# Editing a minibinder against a putative integrase

The target was a putative integrase from Gammaproteobacteria.

Target sequence: MRAQKNDRATIALSTSGLVKRWELSRLNNRYLEASFRLQAAFGLRREECMKIILRFSDKGEHLVLTKTKGARPRAVPIRTQAQRELIDSIKKWVGDGSLIPKEDTYKTHLGRYERACIKMGLERAHGLRHAYAHQRYLELTGNRAPAAGGPSTKGLSGADKQRDYEARMIISEELGHSREEVTAVYLGR

Starting binder sequence: SAVEEAIAILEAIHKAYAPNLKGKPKMNMIQGAVLLVYAPVLSEEEKAEIEEKLDEYDRKLKELEQ

This is the structural model for those sequences.
């Protein structure tokens, strides 16, 4: 039936589809909830969003992420009131700890994270990191990225080409990519 | 305020992505991530305001499909 495909896409954009994002409490796990929200807010990798120690990483205007496997240390700006309040609310109950409960190992908690991704319909860590990249690209350029149907970089010139380049450099640094080509996998060309 | 921030961001995403069906999956992903960030700092009344905006976007998309 022709309308079913359109209804699926429309339902995915409907209030009911998006409202499920409010309901991370369904996981019944404040540590996982905090990790997913930080990952959405700051583009954190899977390991980073569980191992982060906010008392150490929160430098006021930036989160400083220490070296993890395969990643350079980096600073991610704290850009909005919601981001600031998110960090502060988590710090109130997590204290000096990471987002891995004291009774768990990383391996055990990673298993819970992976099951939660399935329950929430999230791709592994990349889905929320891709969302961060696309949001930042729109913020910095005013355009949607090529991977989302925006203008190809080949068609850009002058100020638009420079703005695209600078945005990709900024996003690459924020996501901790070792090369700009990795960022292009997220945004397209 | 936080609610005004969220609405401005969601509207910018809708305006940039909605006219292009190729961008719809990315729009859903990005707006969902925005809601994950803002939900903890919004009152129930502010959430209802955002939900009304999202319903408005949904209605506009349905008009384009018909």
């Amino acid at each position: 039936m022709r309308a079913q495909k359109n209804d699926r896409a429309t339902i995915a954009l409907s209030t009911s589809g998006l409202v499920k994002r409010w309901e991370l409490s369904r996981l019944n796990n404040r540590y996982l909830e905090a990790s997913f929200r930080l990952q959405a807010a700051f583009g954190l990798r899977r390991e980073e969003c569980m191992k982060i120690i906010l008392r150490f990483s929160d430098k006021g205007e930036h989160l400083v992420l220490t070296k993890t496997k395969g990643a350079r240390p980096r600073a991610v700006p704290i850009r909005t009131q919601a981001q600031r309040e998110l960090i502060d609310s988590i710090k109130k109950w997590v204290g000096d700890g990471s987002l891995i409960p004291k009774e768990d190992t990383y391996k055990t908690h990673l298993g819970r994270y992976e099951r939660a991704c399935i329950k929430m319909g999230l791709e592994r860590a990349h889905g929320l990191r891709h969302a961060y990249a696309h949001q930042r690209y729109l913020e910095l350029t005013g355009n949607r990225a090529p991977a989302a149907g925006g203008p190809s970089t080949k068609g850009l010139s002058g100020a638009d080409k420079q703005r695209d380049y600078e945005a990709r450099m900024i996003i690459s640094e924020e996501l901790g990519h070792s090369r700009e080509e990795v960022t292009a996998v997220y945004l397209g060309r | 305020s936080a609610v005004e921030e969220a609405i401005a961001i969601l509207e910018a995403i809708h305006k940039a992505y909605a006219p292009n069906l190729k961008g719809k999956p990315k729009m859903n992903m990005i707006q969902g991530a925005v809601l994950l960030v803002y939900a903890p700092v919004l009152s129930e009344e502010e959430k209802a305001e955002i939900e009304e905006k999202l319903d408005e976007y949904d209605r506009k998309l349905k008009e384009l499909e018909q």

All structures and outcomes described here were predicted by computation, and none was measured.

## 1. Candidate I30N

I30N ranked far lower than the starting design. In binder helix 2, Ile30 had rested against the target's His134 and Gln135. With asparagine, no reliable complex was predicted. The two side chains are similar in size, so the likely cost was putting a polar amide where hydrocarbon had packed.

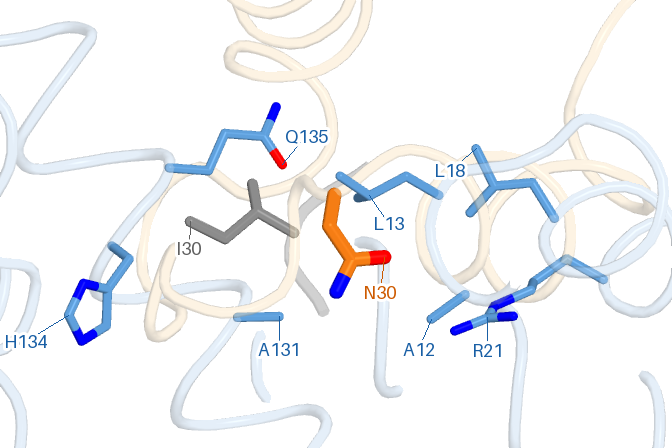
I30N overlaid on the earlier pose, with the old side chain gray, the new one orange and target residues, including His134 and Gln135, blue. Throughout, dashed lines are the polar contacts of just the one model drawn; the text goes by what most predictions agree on, which may be fewer bonds.

## 2. Candidate A33V and V37I

Together, A33V and V37I ranked much worse. In helix 2, Ala33 had grazed target Ala40, Leu128 and Ala131, while Val37 sat against target Ala40 and Ala41. The edited binder could not be placed with confidence. Extra bulk may have crowded a close fit, but neither edit could be blamed individually.

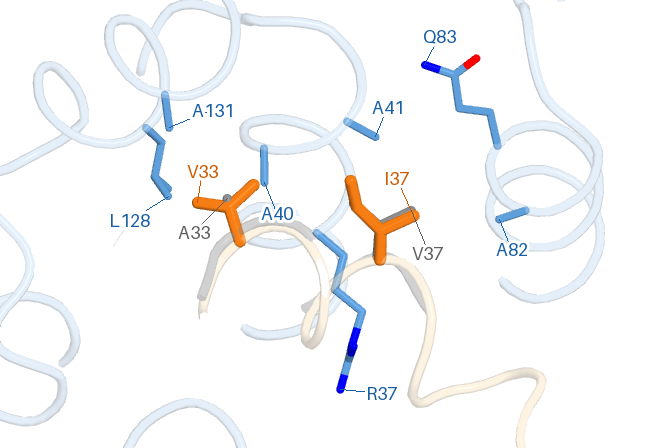
A33V and V37I beside target Ala40, Ala41, Leu128 and Ala131.

## 3. Candidate A2L

A2L ranked higher and became the working design. Ala2, near the start of binder helix 1, had made no lasting contact, whereas leucine reached target Gln81 and Ala82. The longer side chain probably helped by extending the interface.

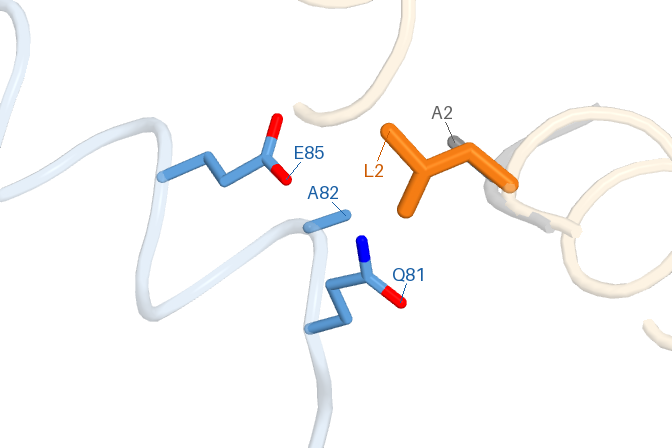
A2L with target Gln81, Ala82 and Glu85.

## 4. Candidate L35V and R59K

The pair L35V and R59K ranked far below the working design. Leu35 in helix 2 had lightly brushed target Val19 and Arg37, and Arg59 in helix 3 had no regular partner. The candidate had no dependable pose, and such faint contacts did not explain so large a drop.

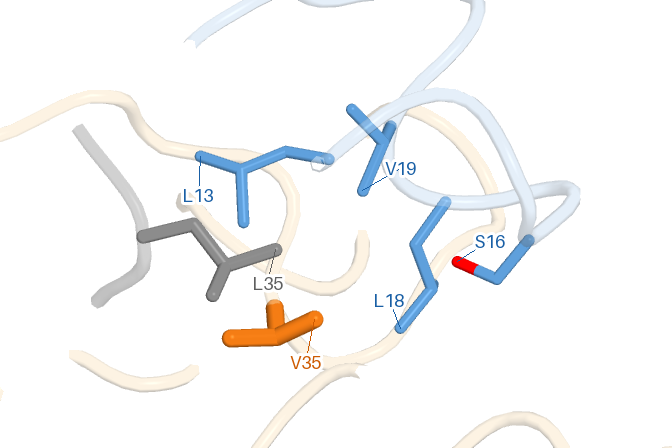
L35V overlaid on the earlier pose, near target Leu18 and Val19.

## 5. Candidate E5T and M29H

With E5T and M29H, the design ranked much lower. Glu5 in helix 1 had touched target Thr80, and Met29 in helix 2 had lain against target Gly127 and Ala131. No convincing complex emerged. A rigid, polar histidine may fit those small residues less well than flexible methionine, though E5T could also have contributed.

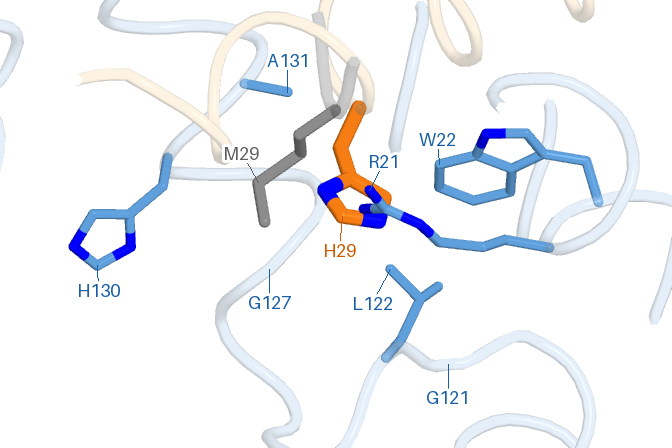
M29H overlaid on the earlier pose, near target Gly127, His130 and Ala131.

## 6. Candidate A33I

A33I ranked far worse. The methyl group of binder Ala33 had just reached target Trp22, Ala40, Leu128 and Ala131, and isoleucine left the binder's placement uncertain. Consistent with candidate 2, those light contacts probably marked a tight space with no room for a branched side chain.

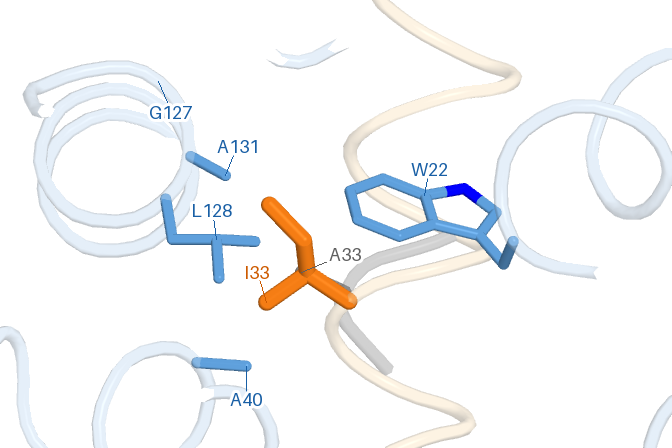
A33I overlaid on the earlier pose, among target Trp22, Ala40, Leu128 and Ala131.

## 7. Candidate L2Q

L2Q ranked about level with the working design, so Leu2 stayed. Glutamine still packed against target Gln81, and it formed hydrogen bonds to target Glu85 and the backbone of Ala82. Elsewhere, binder Leu54 met target Thr15, and binder Asp58 met target Ser14. The new hydrogen bonds brought no evident advantage, perhaps because water competes for the same polar groups.

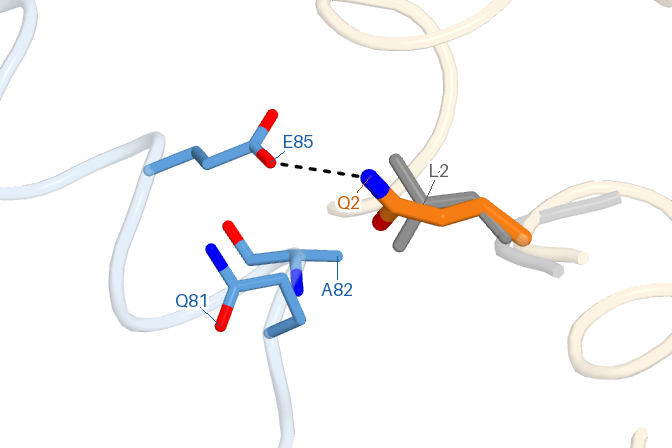
L2Q with target Gln81, Ala82 and Glu85.

## 8. Candidate L36V

The edit L36V ranked much lower. Leu36 in helix 2 had nestled among target Trp22, Ala40 and Leu128. Valine kept Trp22, Ala40 and the backbone hydrogen bond to target Arg37, and it added packing against target Leu24 and Arg37, but it lost Leu128. Leucine's reach into this hydrophobic pocket seemed to matter, and valine's weaker preference for helices may have added to the cost.

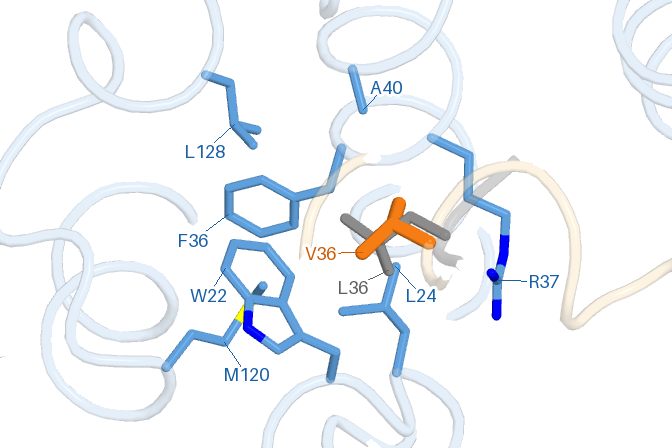
L36V among target Trp22, Leu24, Arg37, Ala40 and Leu128.

## 9. Candidate P40I

P40I ranked far worse than the working design. Pro40, in the loop after binder helix 2, had leaned on target Arg37, and the isoleucine version gave no trustworthy pose. Proline restricts the backbone, so it may have held the loop in a shape that isoleucine could not maintain.

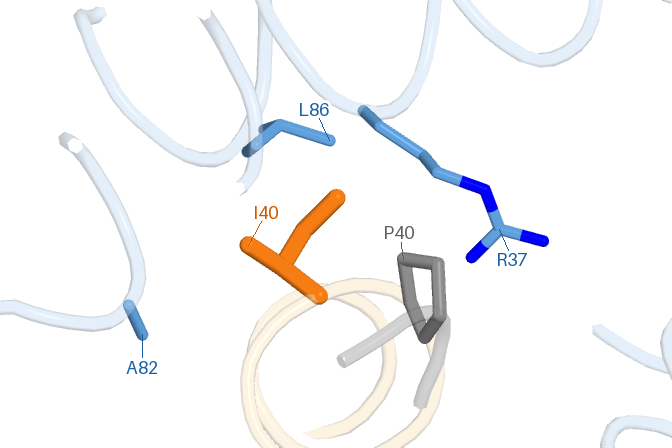
P40I overlaid on the earlier pose, near target Arg37, Ala82 and Leu86.

## 10. Candidate Y17L

After Y17L, the design ranked much worse. Tyr17 in helix 1 had spanned target Arg144 and Ala148, but leucine touched only Arg144. Binder Asn28 gained a hydrogen bond to the backbone of target Leu13, and binder Leu54 met target Thr15, without offsetting the loss. The broad aromatic ring probably covered the target loop better.

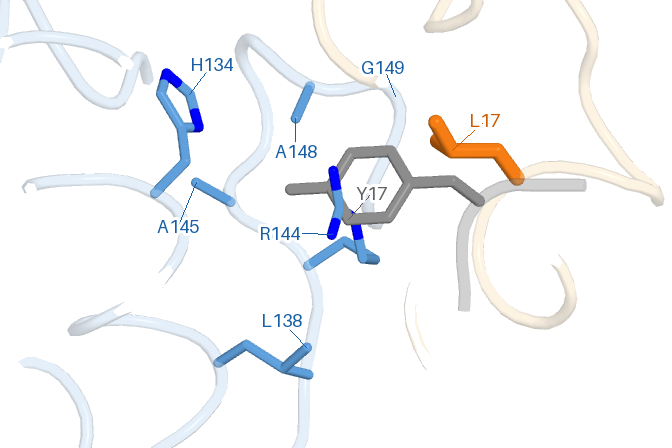
Y17L beside target Leu138, Arg144 and Ala148.

## 11. Candidate N20D and K26L

N20D with K26L ranked better, and both edits joined A2L in the working design. In the binder loop after helix 1, Asp20 kept asparagine's packing against target Arg144 and added a salt bridge to it. In helix 2, Leu26 met target His134 and Ala148, as lysine had, but without a positive charge. Binder Asp58 also gained contact with target Ser14. Charge pairing and more hydrophobic packing were both plausible benefits, and no candidate separated them.

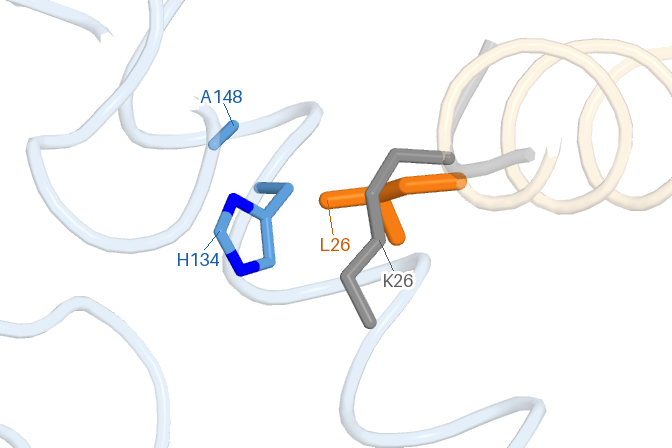
K26L with target His134 and Ala148.

## 12. Candidate Y17D

Y17D ranked far lower. Aspartate held no steady contact where tyrosine had met target Arg144 and Ala148. Binder Ala16, Asp20 and Ile30 also lost their packing against target Leu138, Arg144 and Gln135, respectively, although binder Ile9 and Ile13 picked up contacts. Taken with Y17L, this suggested that the ring helped seat this part of the binder.

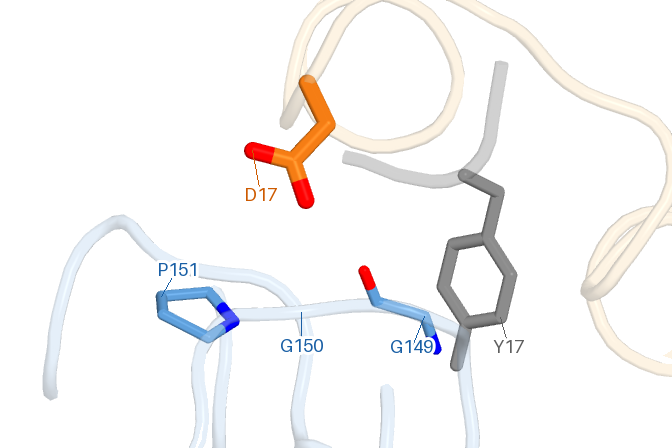
Y17D with the old binder overlaid on the new pose, near target Gly149, Gly150 and Pro151.

## 13. Candidate G23E

G23E ranked higher and was carried forward. Gly23, in the loop before binder helix 2, had no consistent contact, while glutamate lay against target Ala148. No salt bridge appeared for it, so the gain may have come from added packing or a less flexible loop.

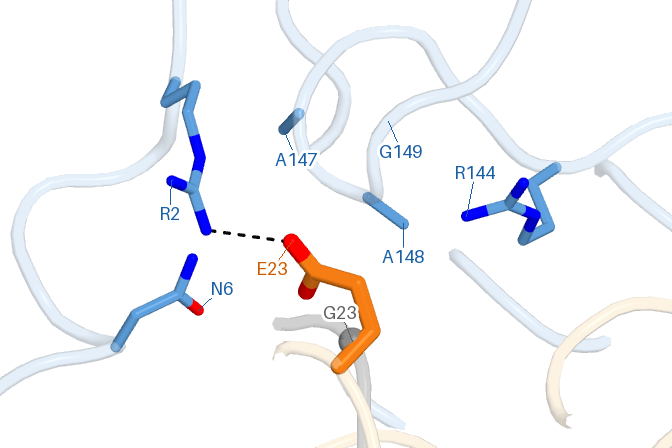
G23E near target Arg144, Ala147 and Ala148.

## 14. Candidate Y38G

Y38G ranked much worse than the working design. Tyr38 in helix 2 had covered target Ala82, and with glycine the binder found no reliable position. Removing the ring eliminated that packing surface, and glycine may also have loosened the helix.

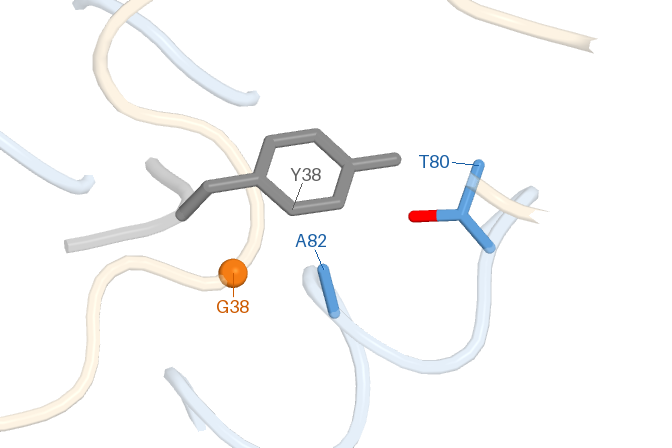
Y38G overlaid on the earlier pose, beside target Thr80 and Ala82.

## 15. Candidate L61T

L61T left the ranking essentially unchanged and was not kept. Neither side chain at this helix 3 position steadily engaged the target, which probably explained the tolerance. Binder Asp58 lost a hydrogen bond to the backbone of target Ser16 at no apparent cost.

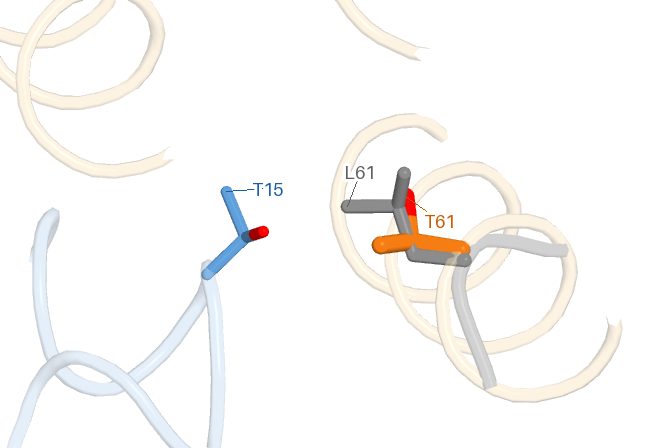
L61T with target Thr15.

## 16. Candidate L2V

L2V ranked about the same, and leucine was retained. Valine kept contact with target Gln81 but not Ala82, while binder Glu5 met target Thr80 and binder Val41 met target Ala82. Leucine, glutamine and valine all reached Gln81 and fared similarly, so extending beyond alanine seemed more important than polarity.

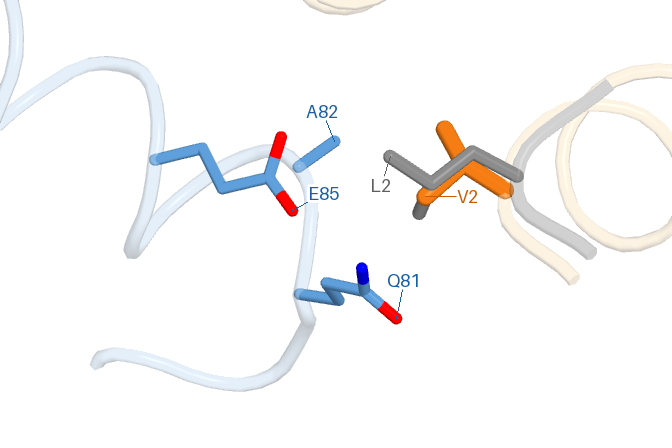
L2V with target Gln81, Ala82 and Glu85.

## The final design and what the target favors

The best design carried A2L, N20D, G23E and K26L, and it ranked far higher than the start.

Final binder sequence: SLVEEAIAILEAIHKAYAPDLKEKPLMNMIQGAVLLVYAPVLSEEEKAEIEEKLDEYDRKLKELEQ

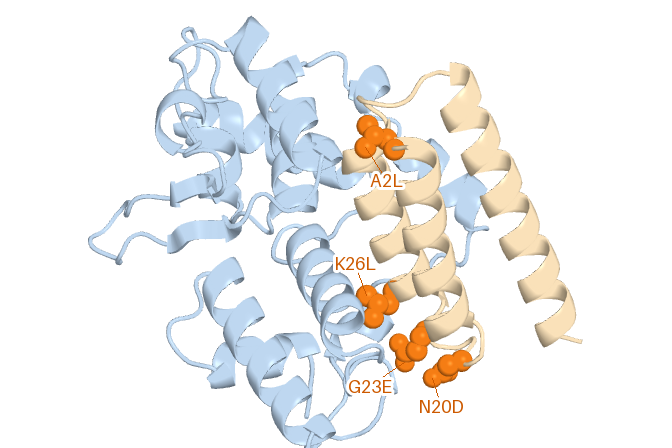
The final complex, with the target pale blue, the binder pale orange and the side chains changed from the start as orange spheres.

The predictions favor a closely fitted, largely hydrophobic helix 2 at the center of the interface. That means isoleucine at binder position 30 against target His134 and Gln135, a small alanine at 33, leucine at 36 reaching target Leu128, and tyrosine at 38 over target Ala82, followed by proline at 40. Binder Met29, Leu35 and Val37 are sensible to keep, although they were edited only in pairs.

At the target loop containing Arg144 and Ala148, the predictions favor the binder's aromatic Tyr17, supported by Glu23 and the combination of acidic Asp20 with hydrophobic Leu26. Binder position 2 accepts polar or nonpolar side chains that reach target Gln81, and position 61 tolerates threonine.

The edits to avoid are added bulk at binder position 33, a polar replacement at 30, a shorter side chain at 36, and loss of the rings at 17, 38 or 40. Within these predictions, gains came around the edges of the interface while its central fit was preserved.